The target was polyvinylalcohol dehydrogenase, a bacterial protein, possibly represented here by a single domain: MGSGKRVLVCGQKAGILWGLDPDEHGKVLWQTRVGAGGPLGGIEWGPAADLEFAYAAVSDLTVRDGNGPGGLHALKLATGEKVWSTPPPKLHCTAGAKGCSGAQSAAISAIPGVVFSGSIDGHFRAFQARTGEIVWDFDSVRDYQTVNGVPGKGGSLDSAGPVIAGGMVFTNSGYGMWQGLPGNVLLAFGK

The starting design was a 65-residue minibinder: QAQYAYFPGKKIREATREYYEEQLEKSKDDPELYAQLLAEFNEFKEAVKDETDEDDDKVYAIALN

Computed backbone of the complex, before any changes:
């Protein structure tokens, strides 16, 4: 898609998103802090980008001070300047229970105008790419009657992010590591 | 070709439409990009023309293992 200057976007556990020039041996074009960082903190998996913006979801799962875990941020792709930040929504689960965290550790995916991000609390959300407004919010923590006949349960969203294919959005639900709520489903939305 | 999801609901479809409208406006002086965006937008519009608000709740689950 498109022509012009290329920018490679990379995240890291220190909570910094990097813009790199792939045509100059990875020269740093900008760096912008979006999270506090830590052992399970910062930007755990992959960020996303479109023509104008880079997007990063923040874990900070072990951070207990300040705003706590979570958050989605948009930066200008060319400069790294922050455009918007959306704090994690208020949690309604019991503090201390498995999976009761707003950390957005899973990789994110973008389609035109929309960013998808999942949280450890099991919410799979769509964000308006221009504004950061949450425009769709699905609580995946429930029982499912699965298409392959095996009882299904949703849980925490972590690790591999959503996949866009065939006009549908797919995400795993139920990652049980590191304070996660276990489960066993692949969810598909669309059609 | 652009990747899009034509299920996830009215507000998601609206966000994608607004993206294309904005990017087309911004690309008026770049004929190649404008043409590419317009083709993607027309394909998107065709893909979602039959979507309704009731489709927002459709989810399929596949058990792993």
């Amino acid at each position: 898609m498109g022509s012009g200057k290329r920018v490679l976007v990379c995240g890291q556990k220190a909570g910094i998103l990097w813009g790199l020039d792939p045509d100059e041996h990875g020269k740093v074009l900008w760096q912008t802090r979006v999270g506090a960082g830590g052992p399970l903190g910062g930007i755990e998996w992959g960020p996303a980008a479109d023509l104008e913006f880079a997007y990063a979801a923040v874990s900070d799962l072990t951070v207990r001070d300040g705003n706590g875990p979570g958050g989605l941020h948009a930066l200008k792709l060319a400069t790294g300047e922050k455009v918007w930040s959306t704090p994690p929504p208020k949690l309604h689960c019991t503090a201390g229970a498995k999976g009761c965290s707003g950390a957005q550790s899973a990789a994110i995916s973008a389609i035109p105008g929309v960013v998808f991000s999942g949280s450890i609390d099991g919410h799979f959300r769509a964000f308006q790419a221009r504004t950061g407004e949450i425009v769709w919010d699905f609580d995946s923590v429930r029982d499912y009657q699965t298409v392959n006949g095996v009882p299904g349960k949703g849980g925490s969203l972590d690790s591999a992010g959503p996949v866009i294919a065939g006009g549908m959005v797919f995400t795993n639900s139920g990652y049980g590591m590191w304070q996660g709520l276990p489960g066993n489903v692949l969810l598909a939305f669309g059609k | 070709q652009a990747q899009y999801a034509y299920f996830p609901g009215k507000k998601i479809r609206e966000a994608t439409r607004e993206y294309y409208e904005e990017q087309l406006e911004k690309s008026k002086d770049d004929p190649e990009l404008y043409a590419q965006l317009l083709a993607e937008f027309n394909e998107f519009k065709e893909a979602v023309k039959d979507e309704t608000d009731e489709d927002d709740d459709k989810v399929y689950a596949i058990a792993l293992n």

The binder met the site in two ways. Its C-terminal strand paired with the target's backbone at V147, L186 and A188, while its first helix and the preceding loop covered a largely nonpolar surface around target P112, V114, F116 and W136.

All structures and binding outcomes here were computed, not measured. Each candidate was made from the current lead, and its swaps were kept only if it was predicted to bind better. Swapped residues are always the binder's, and the residues they touched are the target's.

## Candidate 1: Y6W, K11I, L37M

Loop residue Y6 lay against target G167 and K191, K11 in the first helix touched V135, and L37 in the second grazed L51. Following these swaps, predicted binding was reduced. W6 traded K191 for G166, I11 kept V135, and M37 settled on L51. Binder I12 lost A126 and W136, and A15 lost Q128, suggesting that the first helix sat less snugly.

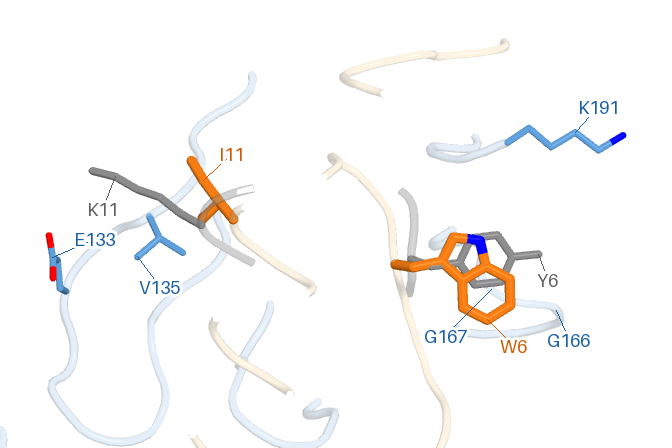
Y6W and K11I near target V135, G166, G167 and K191, with old side chains gray, new ones orange and target residues blue. Throughout, dashed lines are the polar contacts of just the one model drawn; the description keeps to bonds found in a majority of the models.

## Candidate 2: A15I, L33K, I62A

Helical A15 touched target Q128, L33 skimmed G2, and strand residue I62 rested on V147 and L186. What the swaps did, basically, was weaken modelled binding. I15 added G113, V114 and V135, and K33 met G2. A62 kept its backbone hydrogen bond but lost both side-chain contacts, which may have outweighed those gains.

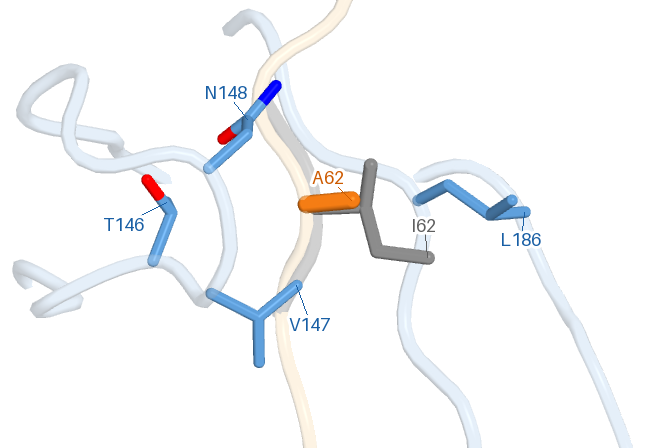
I62A beside target V147 and L186.

## Candidate 3: Y4K, K11Y, A61M

Y4 brushed target I111, I164 and G167, K11 touched V135, and strand residue A61 sat against Y144 and T146. With these swaps, the target was expected to be bound far less well than by the current lead. K4 and Y11 made little contact, and M61 exchanged T146 for L187. Binder I62 lost V147 and A63 lost its hydrogen bond to N148, as though methionine had nudged the strand aside.

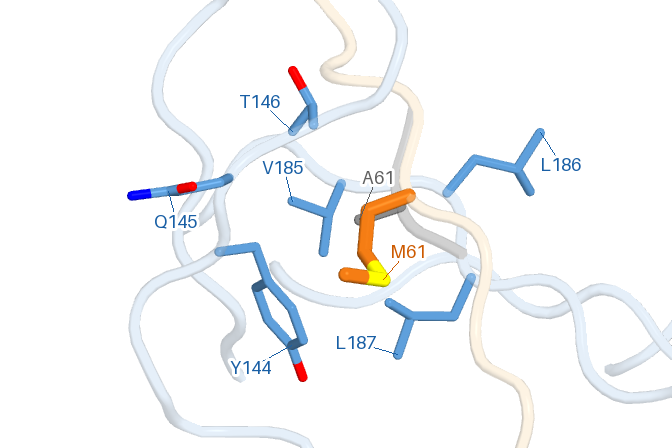
A61M among target Y144, T146 and L187.

## Candidate 4: I12F, E22Q, L64F

Helical I12 nestled among target V114, F116, A126 and W136. E22 formed a salt bridge with R130 near the like-charged E52, and L64 covered N184 through L186. What happened to predicted binding was that it fell steeply. No reliable bound arrangement emerged, so crowding by either phenylalanine and loss of the salt bridge remained only possibilities.

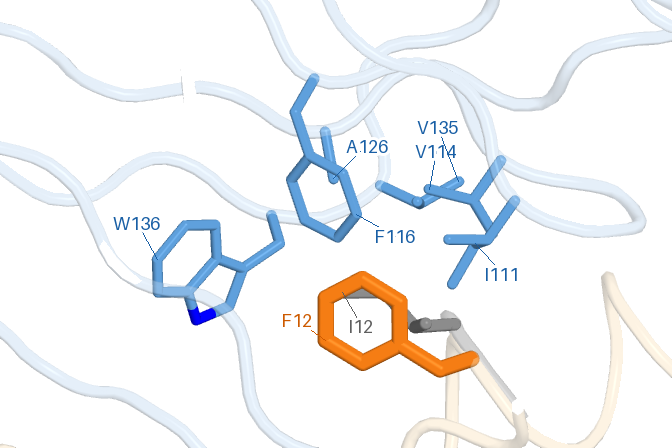
I12F with target V114, F116, A126 and W136.

## Candidate 5: A15L, E54D, D57P

A15 touched only target Q128, while E54 and D57, in the loop before the strand, had no lasting partners. Following these swaps, computed binding was enhanced, and this candidate became the current lead. L15 added V114 and V135, P57 lay on W136, F189 and G190, and D54 stayed free. Binder Y60 also gained a hydrogen bond to the K191 backbone. Leucine and proline probably helped by covering nonpolar surface, and proline may have stiffened the approach to the strand.

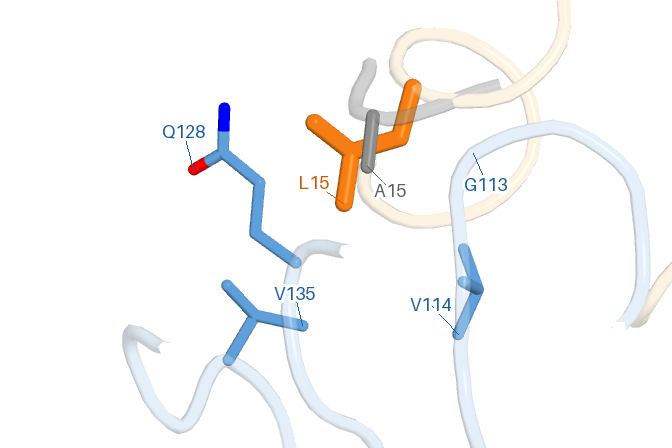
A15L beside target V114, Q128 and V135.

## Candidate 6: Y6F, P57S, A61Y

Y6 touched target G167, P57 covered W136, F189 and G190, and A61 faced Y144 and T146. The basic effect of these swaps was to lower predicted binding. F6 gained a backbone hydrogen bond to G167 and Y61 added L187, but S57 only grazed G190. Losing proline's nonpolar contacts was one plausible cost, and bulk at 61 another.

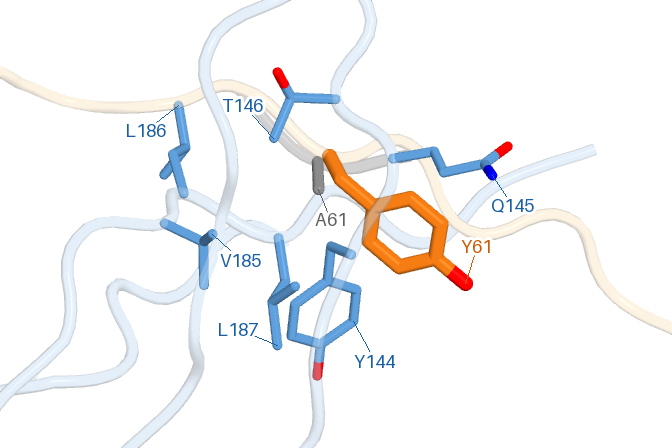
A61Y among target Y144, T146 and L187.

## Candidate 7: Q23R, K58Y, Y60I

Helical Q23 touched target L51 and hydrogen-bonded to E52. In the strand, K58 lay along K191, while Y60 rested on M168 and A188 and hydrogen-bonded to the K191 backbone. After these swaps, the target was predicted to be held less tightly than by the current lead. R23 formed a salt bridge with E52, and Y58 added packing on G190. I60's side chain touched only V147, so the loss of tyrosine's reach and hydroxyl may have dominated.

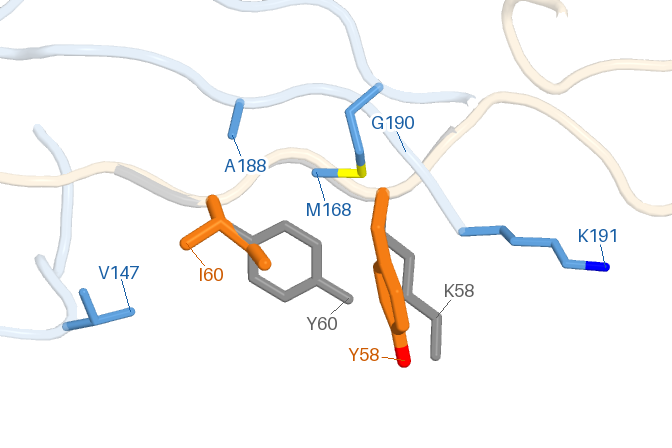
Y60I and K58Y near target V147, M168, A188 and K191.

## Candidate 8: Y6F, F7L, A61W

Y6 touched target G167, F7 in the current lead filled a hydrophobic patch of F116, W136, V169 and F189, and A61 faced Y144 and T146. What happened to modelled binding was a sharp drop. F6 stayed on G167, but L7 left the patch. W61 added Q145 and L187, while binder A63 lost its hydrogen bond to N148. A vacated patch and a disturbed strand could both have contributed.

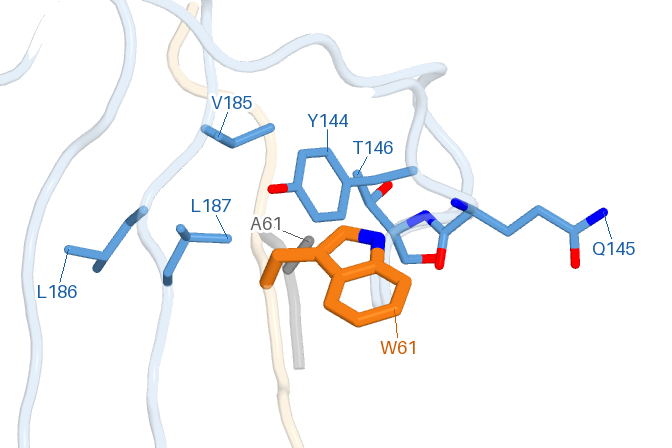
A61W among target Y144, Q145, T146 and L187.

## Candidate 9: P8Y, Y60G, A63M

Loop residue P8 touched target G190, and Y60 engaged M168, A188 and K191. A63, at the strand's end, lay on T146 and V150 with a backbone hydrogen bond to N148. Following these swaps, expected binding was diminished. M63 added packing on N148 and N184, but Y8 merely brushed G167, and G60 kept only its backbone bond. Glycine, which suits strands poorly and offers no side chain, was a likely liability.

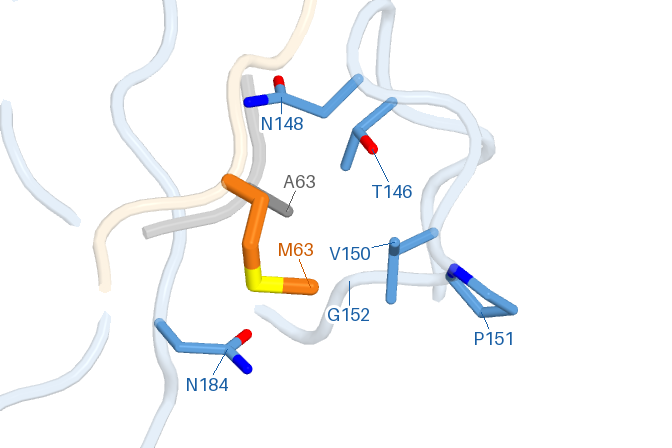
A63M near target T146, N148, V150 and N184.

## Candidate 10: D56L, K58I, A63L

Loop residue D56 had no stable partner, K58 lay along target K191, and A63 touched T146 and V150. What these swaps did was cut predicted binding severely. L56 remained unengaged and I58 kept lysine's contacts. L63 reached N184 but lost the hydrogen bond to N148, and binder Y60 lost its bond to K191. The strand seemed to have loosened at both places.

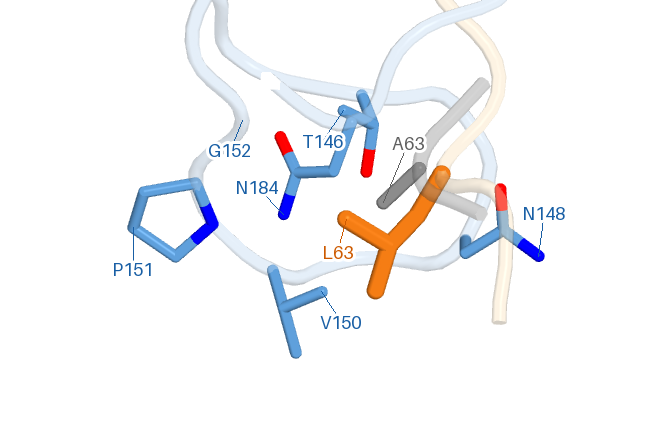
A63L near target T146, N148, V150 and N184.

## Candidate 11: P8K, L37F, I62R

P8 touched target G190, L37 touched L51, and I62 spanned V147 and L186. With these swaps, the target was expected to be bound more weakly than by the current lead. K8 lay against the like-charged K191, and F37 kept L51. R62 traded packing on L186 for N148, plausibly because a charged side chain suited the leucine surface poorly.

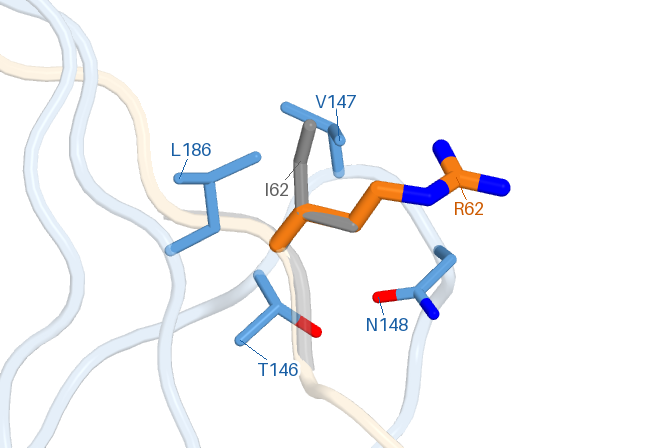
I62R beside target V147, N148 and L186.

## Candidate 12: A5M, L15N, I62V

Loop residue A5 touched target I111, L15 covered V114, Q128 and V135, and I62 spanned V147 and L186. As for computed binding, it went down. M5 moved to P112, and N15 hydrogen-bonded to Q128 but lost V135. V62, one carbon shorter than isoleucine, no longer packed on L186. Reduced nonpolar coverage probably cost more than the hydrogen bond returned.

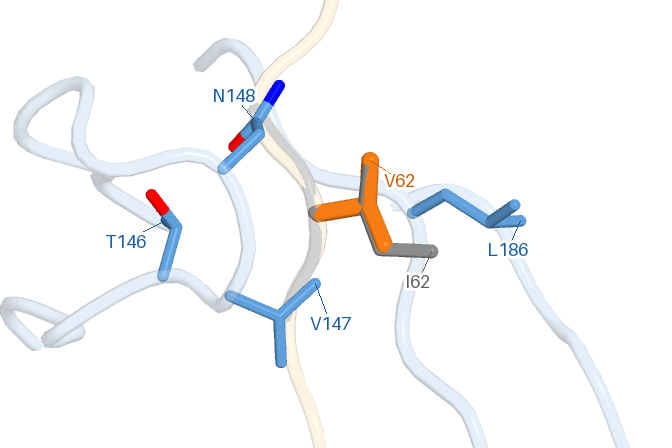
I62V beside target V147 and L186.

## Candidate 13: A2D, V59M, A61V

A2, near the N-terminus, skimmed target P112, strand residue V59 rested on F138 and F189, and A61 faced Y144 and T146. Following these swaps, predicted binding was weakened. D2 found no partner, yet M59 added Y144 and V61 added V185 and L187. The contacts did not explain the decline, though two enlarged side chains may have crowded the same face of the strand.

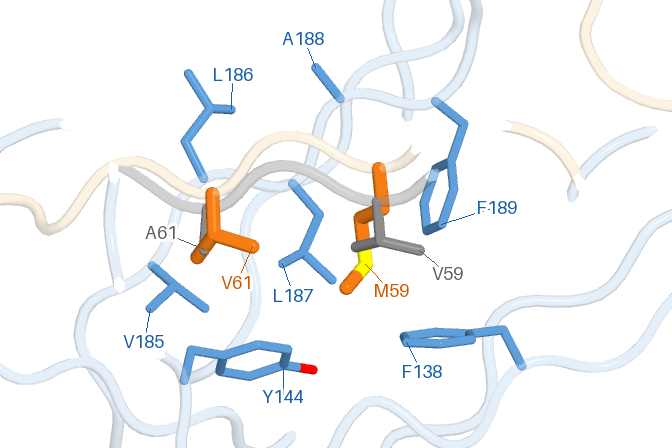
A61V and V59M near target F138, Y144, V185, L187 and F189.

## Candidate 14: V59M, Y60V, A63Y

Along the strand, V59 touched target F138 and F189, Y60 engaged M168, A188 and K191, and A63 touched T146 and V150. In essence, the swaps reduced modelled binding. M59 added Y144 and Y63 added N184, but V60 exchanged tyrosine's side-chain contacts for V147, which binder I62 lost. Again, a smaller residue seemed unable to replace the tyrosine.

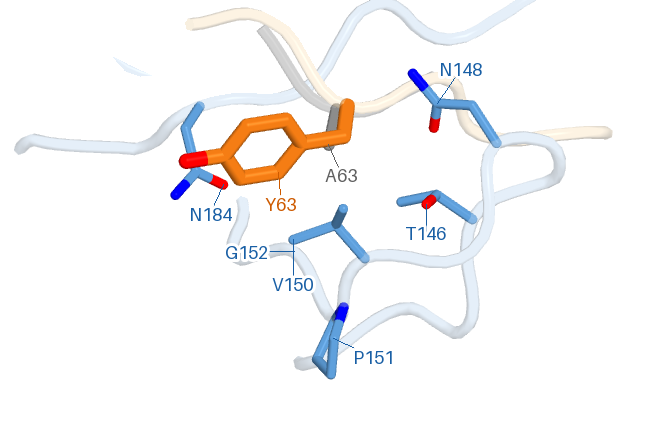
A63Y near target T146, V150 and N184.

## Candidate 15: F7M, Y19M, A61L

F7 occupied the patch around target F116 and W136, helical Y19 lay over P112 and G113, and A61 faced Y144 and T146. After these swaps, the target was predicted to be bound much more poorly than by the current lead. The binder had no dependable placement, so the loss of two aromatic rings could not be separated from added bulk at 61.

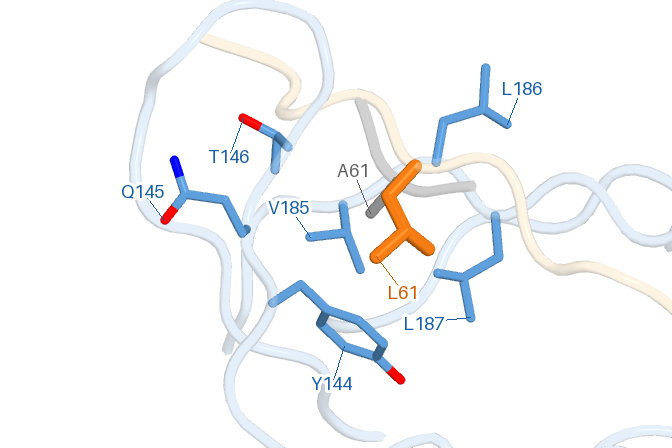
A61L among target Y144, T146 and L187.

## Candidate 16: K11M, Y19L, V59N

K11 touched target V135, Y19 covered P112 and G113, and V59 rested on F138 and F189. What happened to expected binding was that it plunged. Again the bound position was uncertain. A flat ring may have suited the proline and glycine better than leucine, and polar asparagine was probably a poor partner for two phenylalanines.

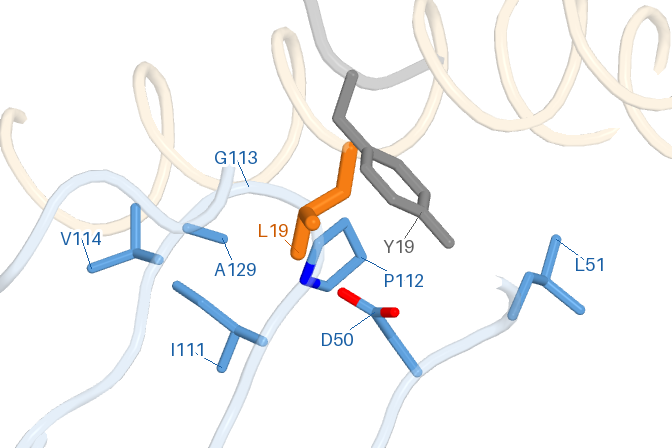
Y19L, overlaid on the earlier design's pose, near target P112 and G113.

## Candidate 17: P8L, Q23L, A63S

P8 touched target G190, Q23 touched L51 and hydrogen-bonded to E52, and A63 lay on T146 and V150. Following these swaps, predicted binding was enhanced, and the candidate became the current lead. L23 rested on L51 and E52, while S63 preserved alanine's contacts, including the bond to N148. L8 took over the patch of F116, W136, V169 and F189, and binder Y4 and F7 now formed backbone hydrogen bonds with G167. This reseating of the loop was a plausible source of the gain, though no swap was tested alone.

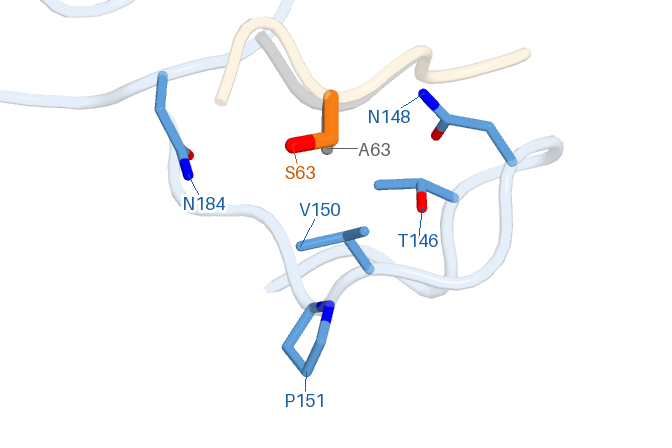
A63S near target T146, N148 and V150.

## Candidate 18: Y4H, Y6F, P57K

Y4 touched target P112, both Y4 and Y6 made backbone hydrogen bonds with G167, and P57 lay on W136 and G190. What the swaps did, basically, was reduce computed binding greatly. H4 kept its contacts, but F6 lost its hydrogen bond, K57 lost G190, and binder Y60 lost packing on A188. Both loops may have loosened, although these modest changes hardly accounted for so large a fall.

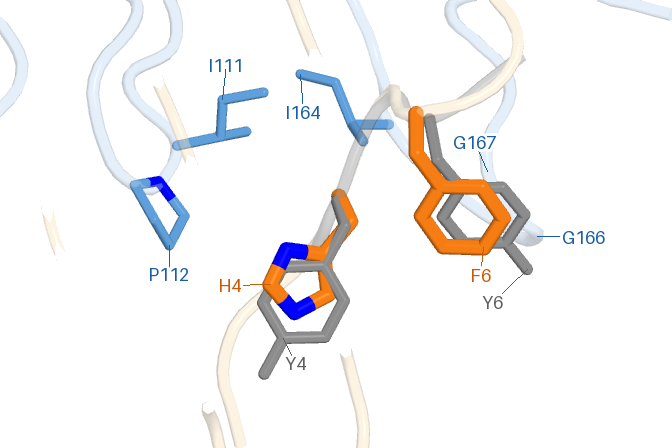
Y4H and Y6F near target P112, I164, G166 and G167.

## What the target favored

The best design was candidate 17: QAQYAYFLGKKIRELTREYYEELLEKSKDDPELYAQLLAEFNEFKEAVKDETDDDDPKVYAISLN

It carried P8L, A15L, Q23L, E54D, D57P and A63S. It was predicted to bind far better than the starting design, with a confidently modelled interface.

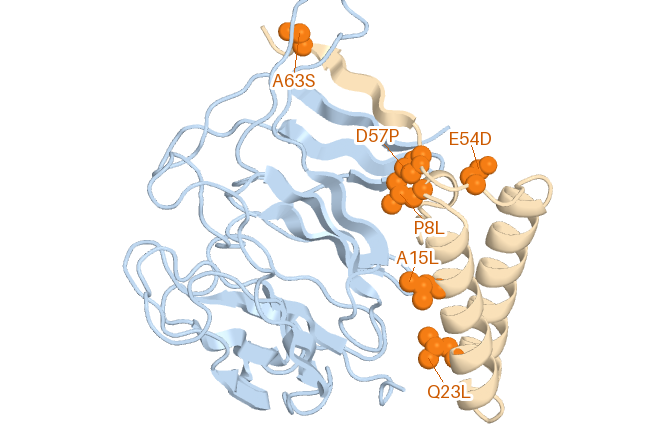
The final complex, with the target pale blue, the binder pale orange and side chains differing from the start shown as orange spheres.

Because swaps came in groups, the preferences at individual positions remained inferences. The predictions favored a binder strand paired closely with the target's backbone. It did best with valine at 59 against F138 and F189, tyrosine at 60 reaching K191, and isoleucine at 62 spanning V147 and L186. Small residues suited the positions beside target T146: alanine at 61, and alanine or serine at 63.

Elsewhere, the predictions favored leucine at 8 on the F116 and W136 patch, isoleucine at 12 and leucine at 15 over V114, tyrosine at 19 over P112, and proline at 57 before the strand. They argued against shrinking 60, shortening or charging 62, putting a polar residue at 59, and enlarging 61 or 63 with bulky side chains, even where the bulk added contacts.